# Side-chain replacements in a minibinder against a bacterial ACT domain-containing protein

The target was a bacterial ACT domain-containing protein: MHAFHIHYRNTQGTLMRILTAVSRRGLEIHYLRALSSGSEHRADILLEVNPKQIGQLCRDWHAIVDVTDVRVGSPTPEMLGAAAGFGGPHPPASAGASGRSATAAMA

The starting binder had 74 residues: MEKDVVDIFLELAEQAMEDARKGKPSISEYKDRLDLLMRLRRLYYRQIGYNPEIDEEFERRKDKIERYIRERER

In silico complex, binder last:
Amino acid sequence: MHAFHIHYRNTQGTLMRILTAVSRRGLEIHYLRALSSGSEHRADILLEVNPKQIGQLCRDWHAIVDVTDVRVGSPTPEMLGAAAGFGGPHPPASAGASGRSATAAMA
Amino acid sequence: MEKDVVDIFLELAEQAMEDARKGKPSISEYKDRLDLLMRLRRLYYRQIGYNPEIDEEFERRKDKIERYIRERER
């Protein structure tokens, strides 16, 4: 399991291209989120890959015009727990955070 | 700002629908995008848990894309 941190500019279709590069290779996505600060974006992806596949993916991602950086690292315990499914209900939607009633944020 | 798998799915599904209306990508690319959306649905269940309103949005968008593919093939 390897964690990938892909930095990109949010232009039309860039995140789609990042993710289809993964699915086109038949790889299962075990964790996914996207973060942004201003115009800078980062996709965090957890994949089960070998070193050859890492090289291939990084080359594919760097070929995408608006991808600015690709970093590879070890998954955090939090990422692994989320990937396992029922392991960590701490950030669950069960807190009623889905929708306008969550505007109070403290109930 | 953080986007979870649901936010990402909705964004990508909208992009796929707009591209389909404009005829930009090939039918093969639409099939790849459908496969990605189905994988994101499975991931959403694992990360967040089942929500019937969100699952309905997945199904509605999937059905529209599938119908568009069929119409362009014949």

The site comprised a target helix bearing Leu15, Met16, Leu19 and Ser23, a loop containing Glu28 and Ile29, and a strand running from His30 to Ser36. Binder residues Met1 and Lys3 paired with that strand through backbone hydrogen bonds. Ile8 and Leu12 in the binder's first helix, and Leu36 and Leu43 in its second, supplied hydrophobic packing.

All structures and binding outcomes described here were predicted by computer, and none was measured. Each design was made from the best one so far, called the parent.

## Leucine 36 to isoleucine and arginine 46 to lysine

In the binder's second helix, Leu36 rested against target Leu19 and Ser23, while Arg46 grazed target Ile29, His30, Ala82, Ala83 and Gly85. Predicted binding was unchanged, and the parent was retained. Ile36 kept both contacts and added target Thr20, Lys46 formed a salt bridge with target Glu28, and binder Asp35 hydrogen-bonded to target Ser23. These conservative replacements thus added contacts without an evident advantage.

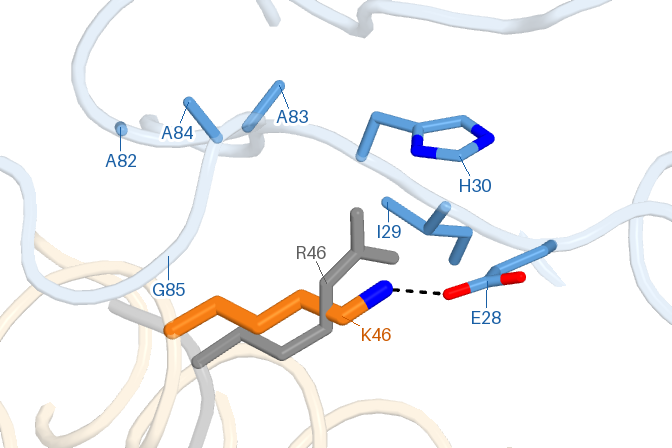
Arginine 46 to lysine, with the old side chain in gray, the new one in orange and target residues, including Glu28, Ile29 and His30, in blue. Dashes in these pictures mark polar contacts in a single prediction; the text follows the consensus of the predictions, so the two can differ.

## Glutamine 47 to tryptophan

Binder Gln47, in the second helix, made light contact with target Tyr31 and Leu32. The design came out behind in the prediction and was discarded. It could not be placed reliably on the target, possibly because the bulky indole ring fitted poorly beside the strand.

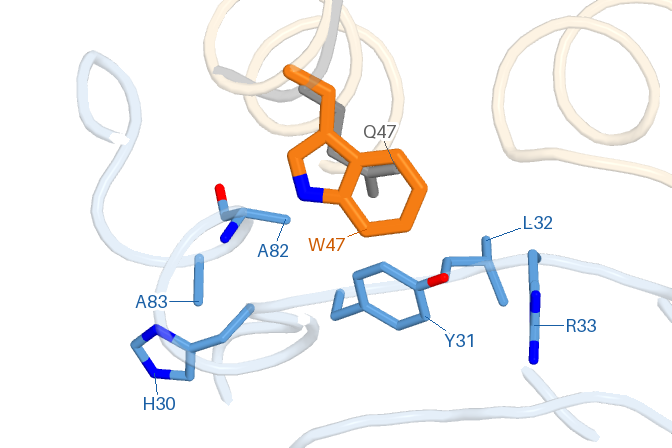
Glutamine 47 to tryptophan, overlaid on the parent's pose near target Tyr31, Leu32 and Arg33.

## Glutamate 2 to asparagine and leucine 12 to valine

Glu2, in the binder's strand, formed a salt bridge with target Arg33 and lay against Leu35; binder Leu12 contacted target Leu15 and Met16. The prediction was level with the parent's, and neither replacement was kept. Asn2 retained only Leu35 and Val12 only Met16, and binder Arg42 lost its salt bridge to target Glu28. New contacts from binder Gln15 to target Gly13 and Met16 may have compensated.

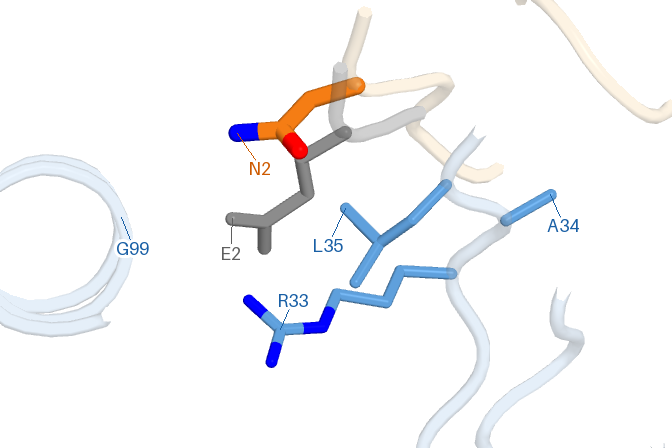
Glutamate 2 to asparagine, beside target Arg33, Ala34 and Leu35.

## Arginine 33 to glutamine

The binder's own Arg33, in the second helix, leaned on target Met16. Predicted binding stayed about the same, so the parent stood. Glutamine preserved the contact, suggesting that it needed no positive charge. The bridge from binder Arg42 to target Glu28 again disappeared.

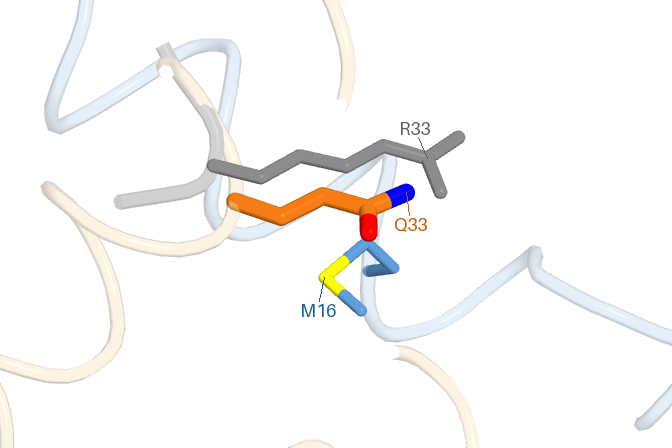
Binder arginine 33 to glutamine, beside target Met16.

## Aspartate 19 to glutamate

Asp19, in the binder's first helix, just reached target Gln12. The replacement made no appreciable difference to the prediction and was dropped. Glu19 had no persistent target contact, and binder Arg42 lost its bridge, so neither interaction appeared important in this parent.

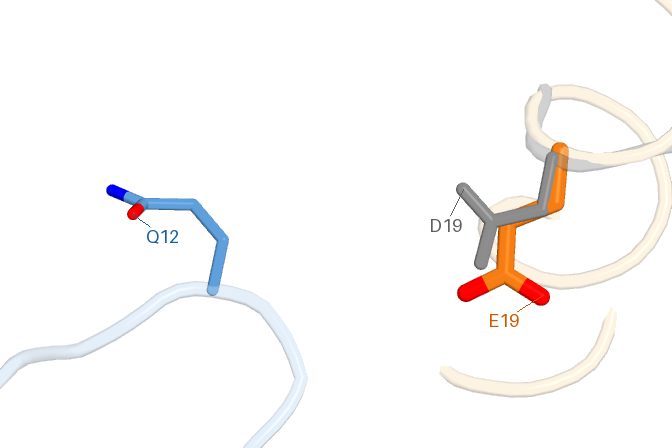
Aspartate 19 to glutamate, near target Gln12.

## Glutamine 15 to tyrosine and leucine 40 to phenylalanine

Binder Gln15, in the first helix, brushed target Gly13 and Met16, and binder Leu40, in the second, brushed target Leu32. Predicted binding was reduced, and the pair was rejected. No dependable bound arrangement emerged. Either aromatic ring might have crowded the interface, but their effects could not be separated.

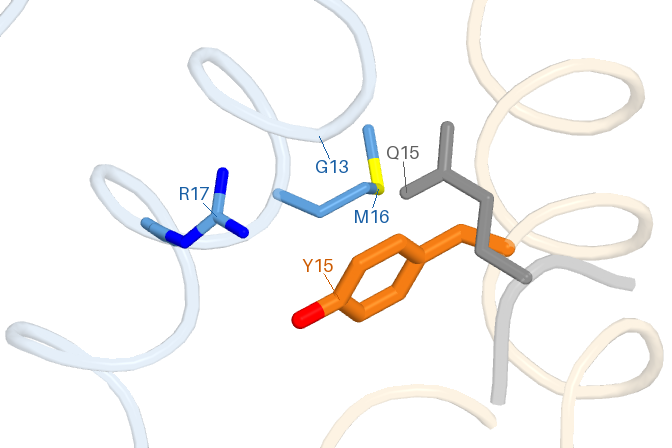
Glutamine 15 to tyrosine, near target Gly13, Met16 and Arg17.

## Methionine 1 to serine and glutamine 47 to glutamate

Binder Met1 shared a backbone hydrogen bond with target Ser36, while Gln47 lightly touched target Tyr31 and Leu32. Predicted binding was improved, and this design became the parent. Ser1 kept the backbone bond and added another hydrogen bond to Ser36, whereas Glu47 made only glancing contacts. Binder Glu2 gained packing against target Arg33, and binder Arg42 lost its bridge. The small hydroxyl side chain may have secured the strand's end, although neither replacement was tested alone.

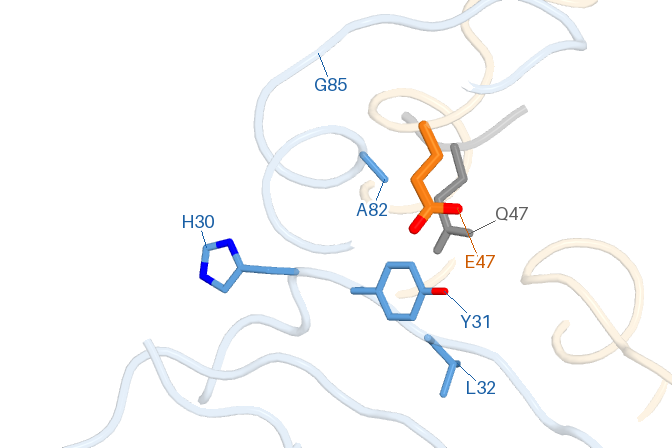
Glutamine 47 to glutamate, near target His30, Tyr31, Leu32 and Ala82.

## Isoleucine 48 to asparagine

Ile48, in the binder's second helix, had no stable contact with the target. The design came out far ahead in the prediction and became the parent. Asn48 only skimmed target Phe86, so the contacts did not explain the gain. A polar residue here may have favored a different local conformation of the binder.

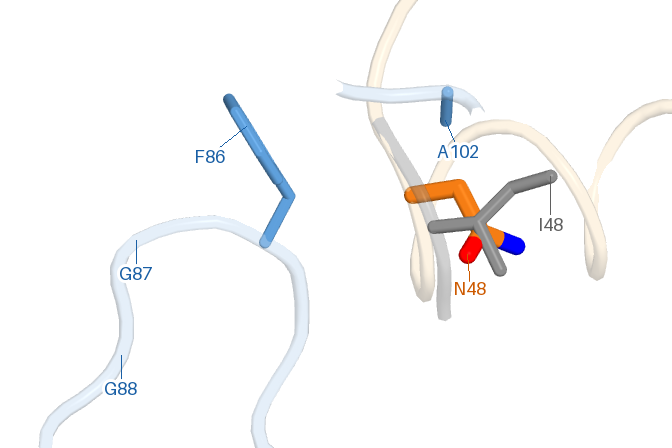
Isoleucine 48 to asparagine, near target Phe86, Gly87 and Gly88.

## Glutamate 2 to valine and lysine 22 to glycine

Binder Glu2 bridged to target Arg33 and touched Leu35, but now also lay near the like-charged target Glu78. Lys22, in the binder's first helix, had no lasting target contact. Predicted binding was unchanged, and the parent remained. Val2 kept the Leu35 contact, and Gly22 stayed out of the interface. Losing an attraction and a repulsion together may have left little net effect.

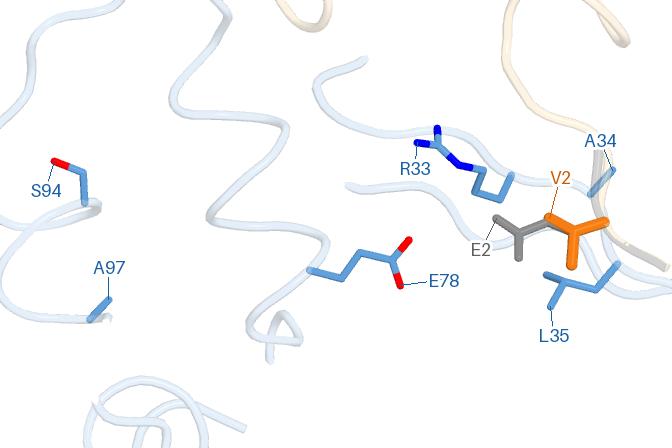
Glutamate 2 to valine, near target Arg33, Leu35 and Glu78.

## Glutamate 2 to valine and arginine 33 to histidine

Binder Glu2, near target Arg33, Leu35 and Glu78, was replaced again, together with binder Arg33, which contacted target Met16. The design roughly matched the parent in the prediction and was not adopted. Val2 packed against target Arg33 and Leu35, and His33 against Met16, which appeared to accept varied neighbors.

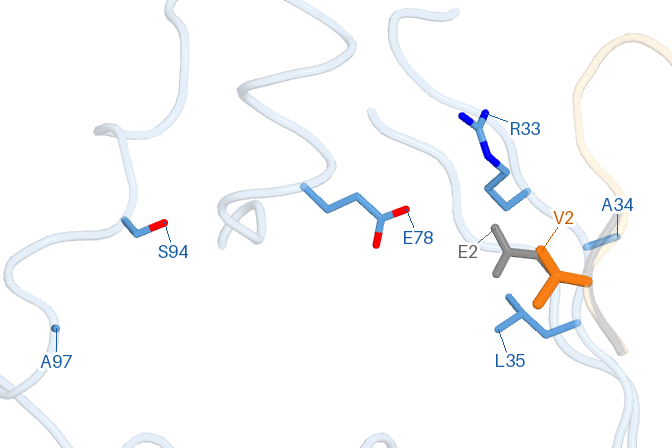
Glutamate 2 to valine, with target Arg33, Ala34, Leu35 and Glu78.

## Lysine 24 to arginine

Lys24 sat in a binder loop without a regular target partner. Predicted binding did not shift appreciably, and lysine was retained. Arginine also found no partner, as might be expected for a charge-preserving replacement away from the site.

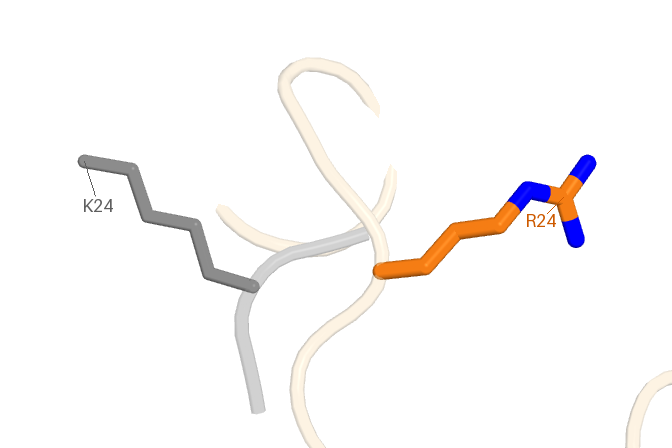
Lysine 24 to arginine, with the parent overlaid on the new pose and no target residue near enough to draw.

## Aspartate 4 to isoleucine and isoleucine 54 to tryptophan

Asp4, in the loop after the binder's strand, lay against target Arg33; Ile54, in its third helix, had no sustained target contact. The prediction was essentially unaltered, and neither replacement was carried forward. Ile4 contacted target Arg33 and Arg100, while Trp54 remained unengaged. The added hydrophobic bulk apparently found little to exploit.

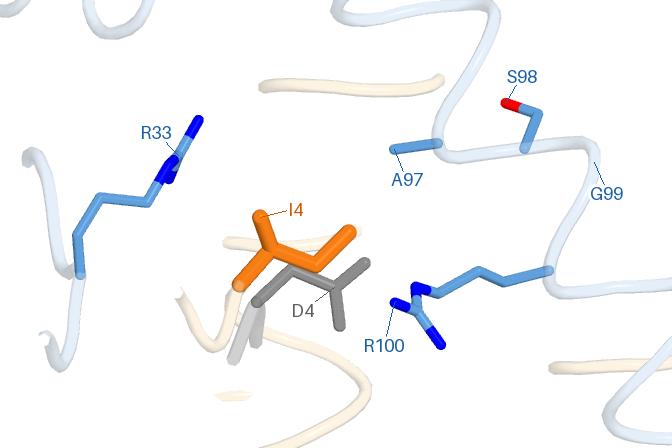
Aspartate 4 to isoleucine, near target Arg33 and Arg100.

## Lysine 3 to tyrosine

Binder Lys3 packed against target Ala34 and shared a backbone hydrogen bond with it. Predicted binding was unchanged, leaving the parent in place. Tyrosine preserved both interactions, probably because strand pairing depended mainly on the backbone.

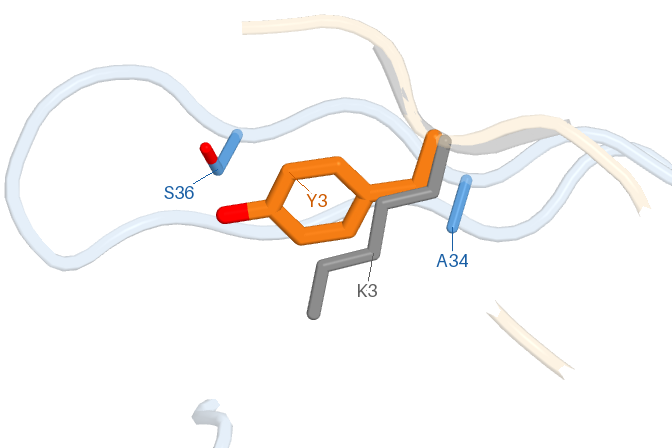
Lysine 3 to tyrosine, beside target Ala34 and Ser36.

## Lysine 3 to glutamine

The same binder lysine, paired with target Ala34, was next replaced by glutamine. This design also drew level in the prediction and was set aside. Gln3 kept both interactions, and binder Arg46 gained a hydrogen bond to target His30. Charged, aromatic and neutral polar side chains therefore all seemed acceptable here.

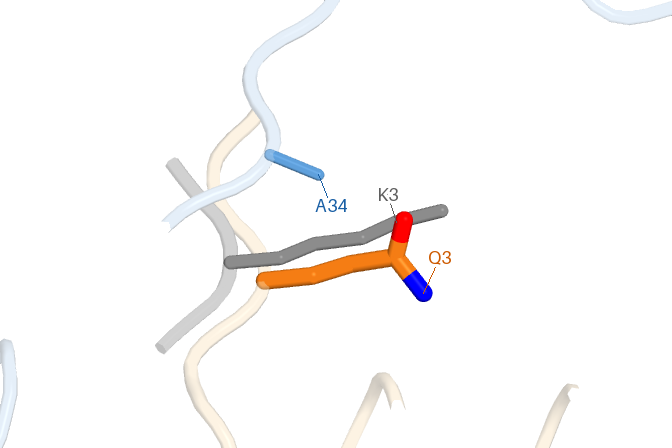
Lysine 3 to glutamine, beside target Ala34.

## Glutamate 2 to lysine and glutamine 15 to glutamate

Binder Glu2 still bridged to target Arg33, touching Leu35 and lying near Glu78, while binder Gln15 grazed target Gln12, Gly13 and Met16. The design came out ahead in the prediction and became the parent.

Lys2 formed a salt bridge with target Glu78 and packed against Leu35 and Arg33, despite the latter's like charge. Glu15 lay against target Gln12 and hydrogen-bonded to the Gly13 backbone. Binder Asp19 gained a hydrogen bond to target Gln12 and binder Leu36 reached target Thr20, while binder Ile8 lost target Leu15. The new charge pairing, the polar contacts just before the target helix, or both could have accounted for the gain.

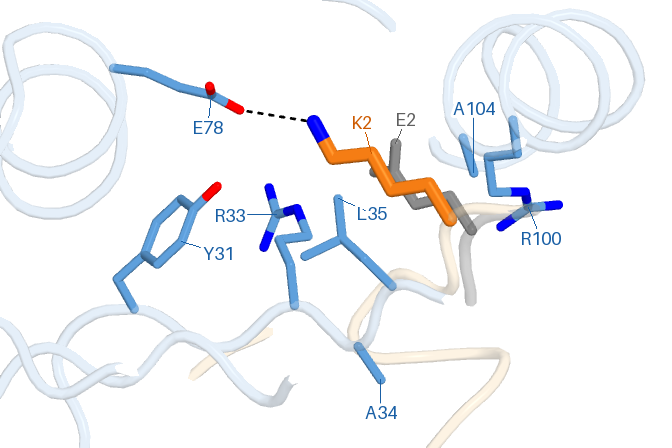
Glutamate 2 to lysine, near target Arg33, Leu35 and Glu78.

## Lysine 2 to arginine and isoleucine 8 to alanine

Binder Lys2 engaged target Glu78, Arg33 and Leu35, and binder Ile8 covered target Leu32, Arg33 and Ala34. Predicted binding was greatly reduced, and the parent was kept. The binder's position on the target became uncertain. Because arginine preserved the charge, loss of hydrophobic packing at position 8 seemed the likelier cause, though it was not isolated.

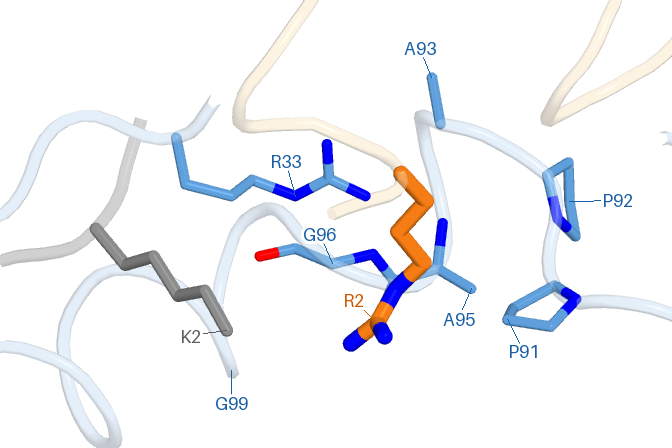
Lysine 2 to arginine, overlaid on the parent's pose near target Arg33, Pro91 and Pro92.

## The resulting interface

The best design overall was: SKKDVVDIFLELAEEAMEDARKGKPSISEYKDRLDLLMRLRRLYYRENGYNPEIDEEFERRKDKIERYIRERER

It carried Ser1, Lys2, Glu15, Glu47 and Asn48. Its interface was confidently modelled, and its predicted binding was much improved over the start.

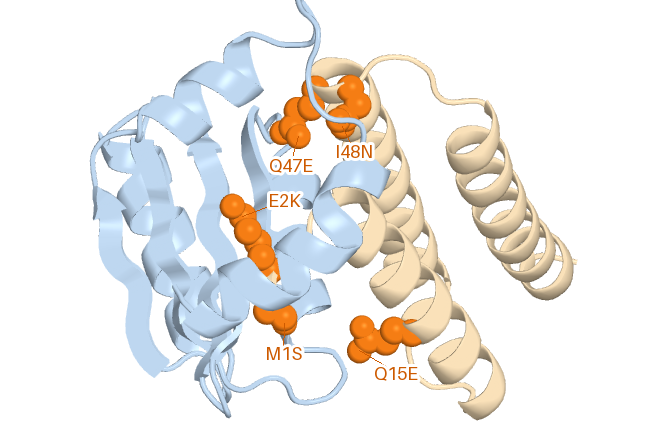
The final complex, with the target in pale blue, the binder in pale orange and side chains differing from the start as orange spheres.

The predictions favored a binder whose residues 1 and 3 paired with target Ser36 and Ala34, supported by hydrophobic side chains: Ile8 on the target strand, Leu12 and Leu36 on the target helix, and Leu43 against target Ile29 to Tyr31. Binder positions 3 and 33 tolerated varied chemistry.

Around this core, they favored polar binder residues, mostly introduced in pairs: serine at 1 for target Ser36, lysine at 2 for Glu78, and acidic residues at 15 and 19 for the Gln12–Gly13 loop. In the final model, binder Arg46 bridged to target Glu28 and bonded to the Ile29 and Phe86 backbones, while binder Glu47 bridged to target Arg33. Asparagine at 48 gave the only gain traceable to a single replacement. The predictions disfavored tryptophan at 47 and, as tested in pairs, aromatic residues at 15 and 40, and alanine at 8 alongside arginine at 2.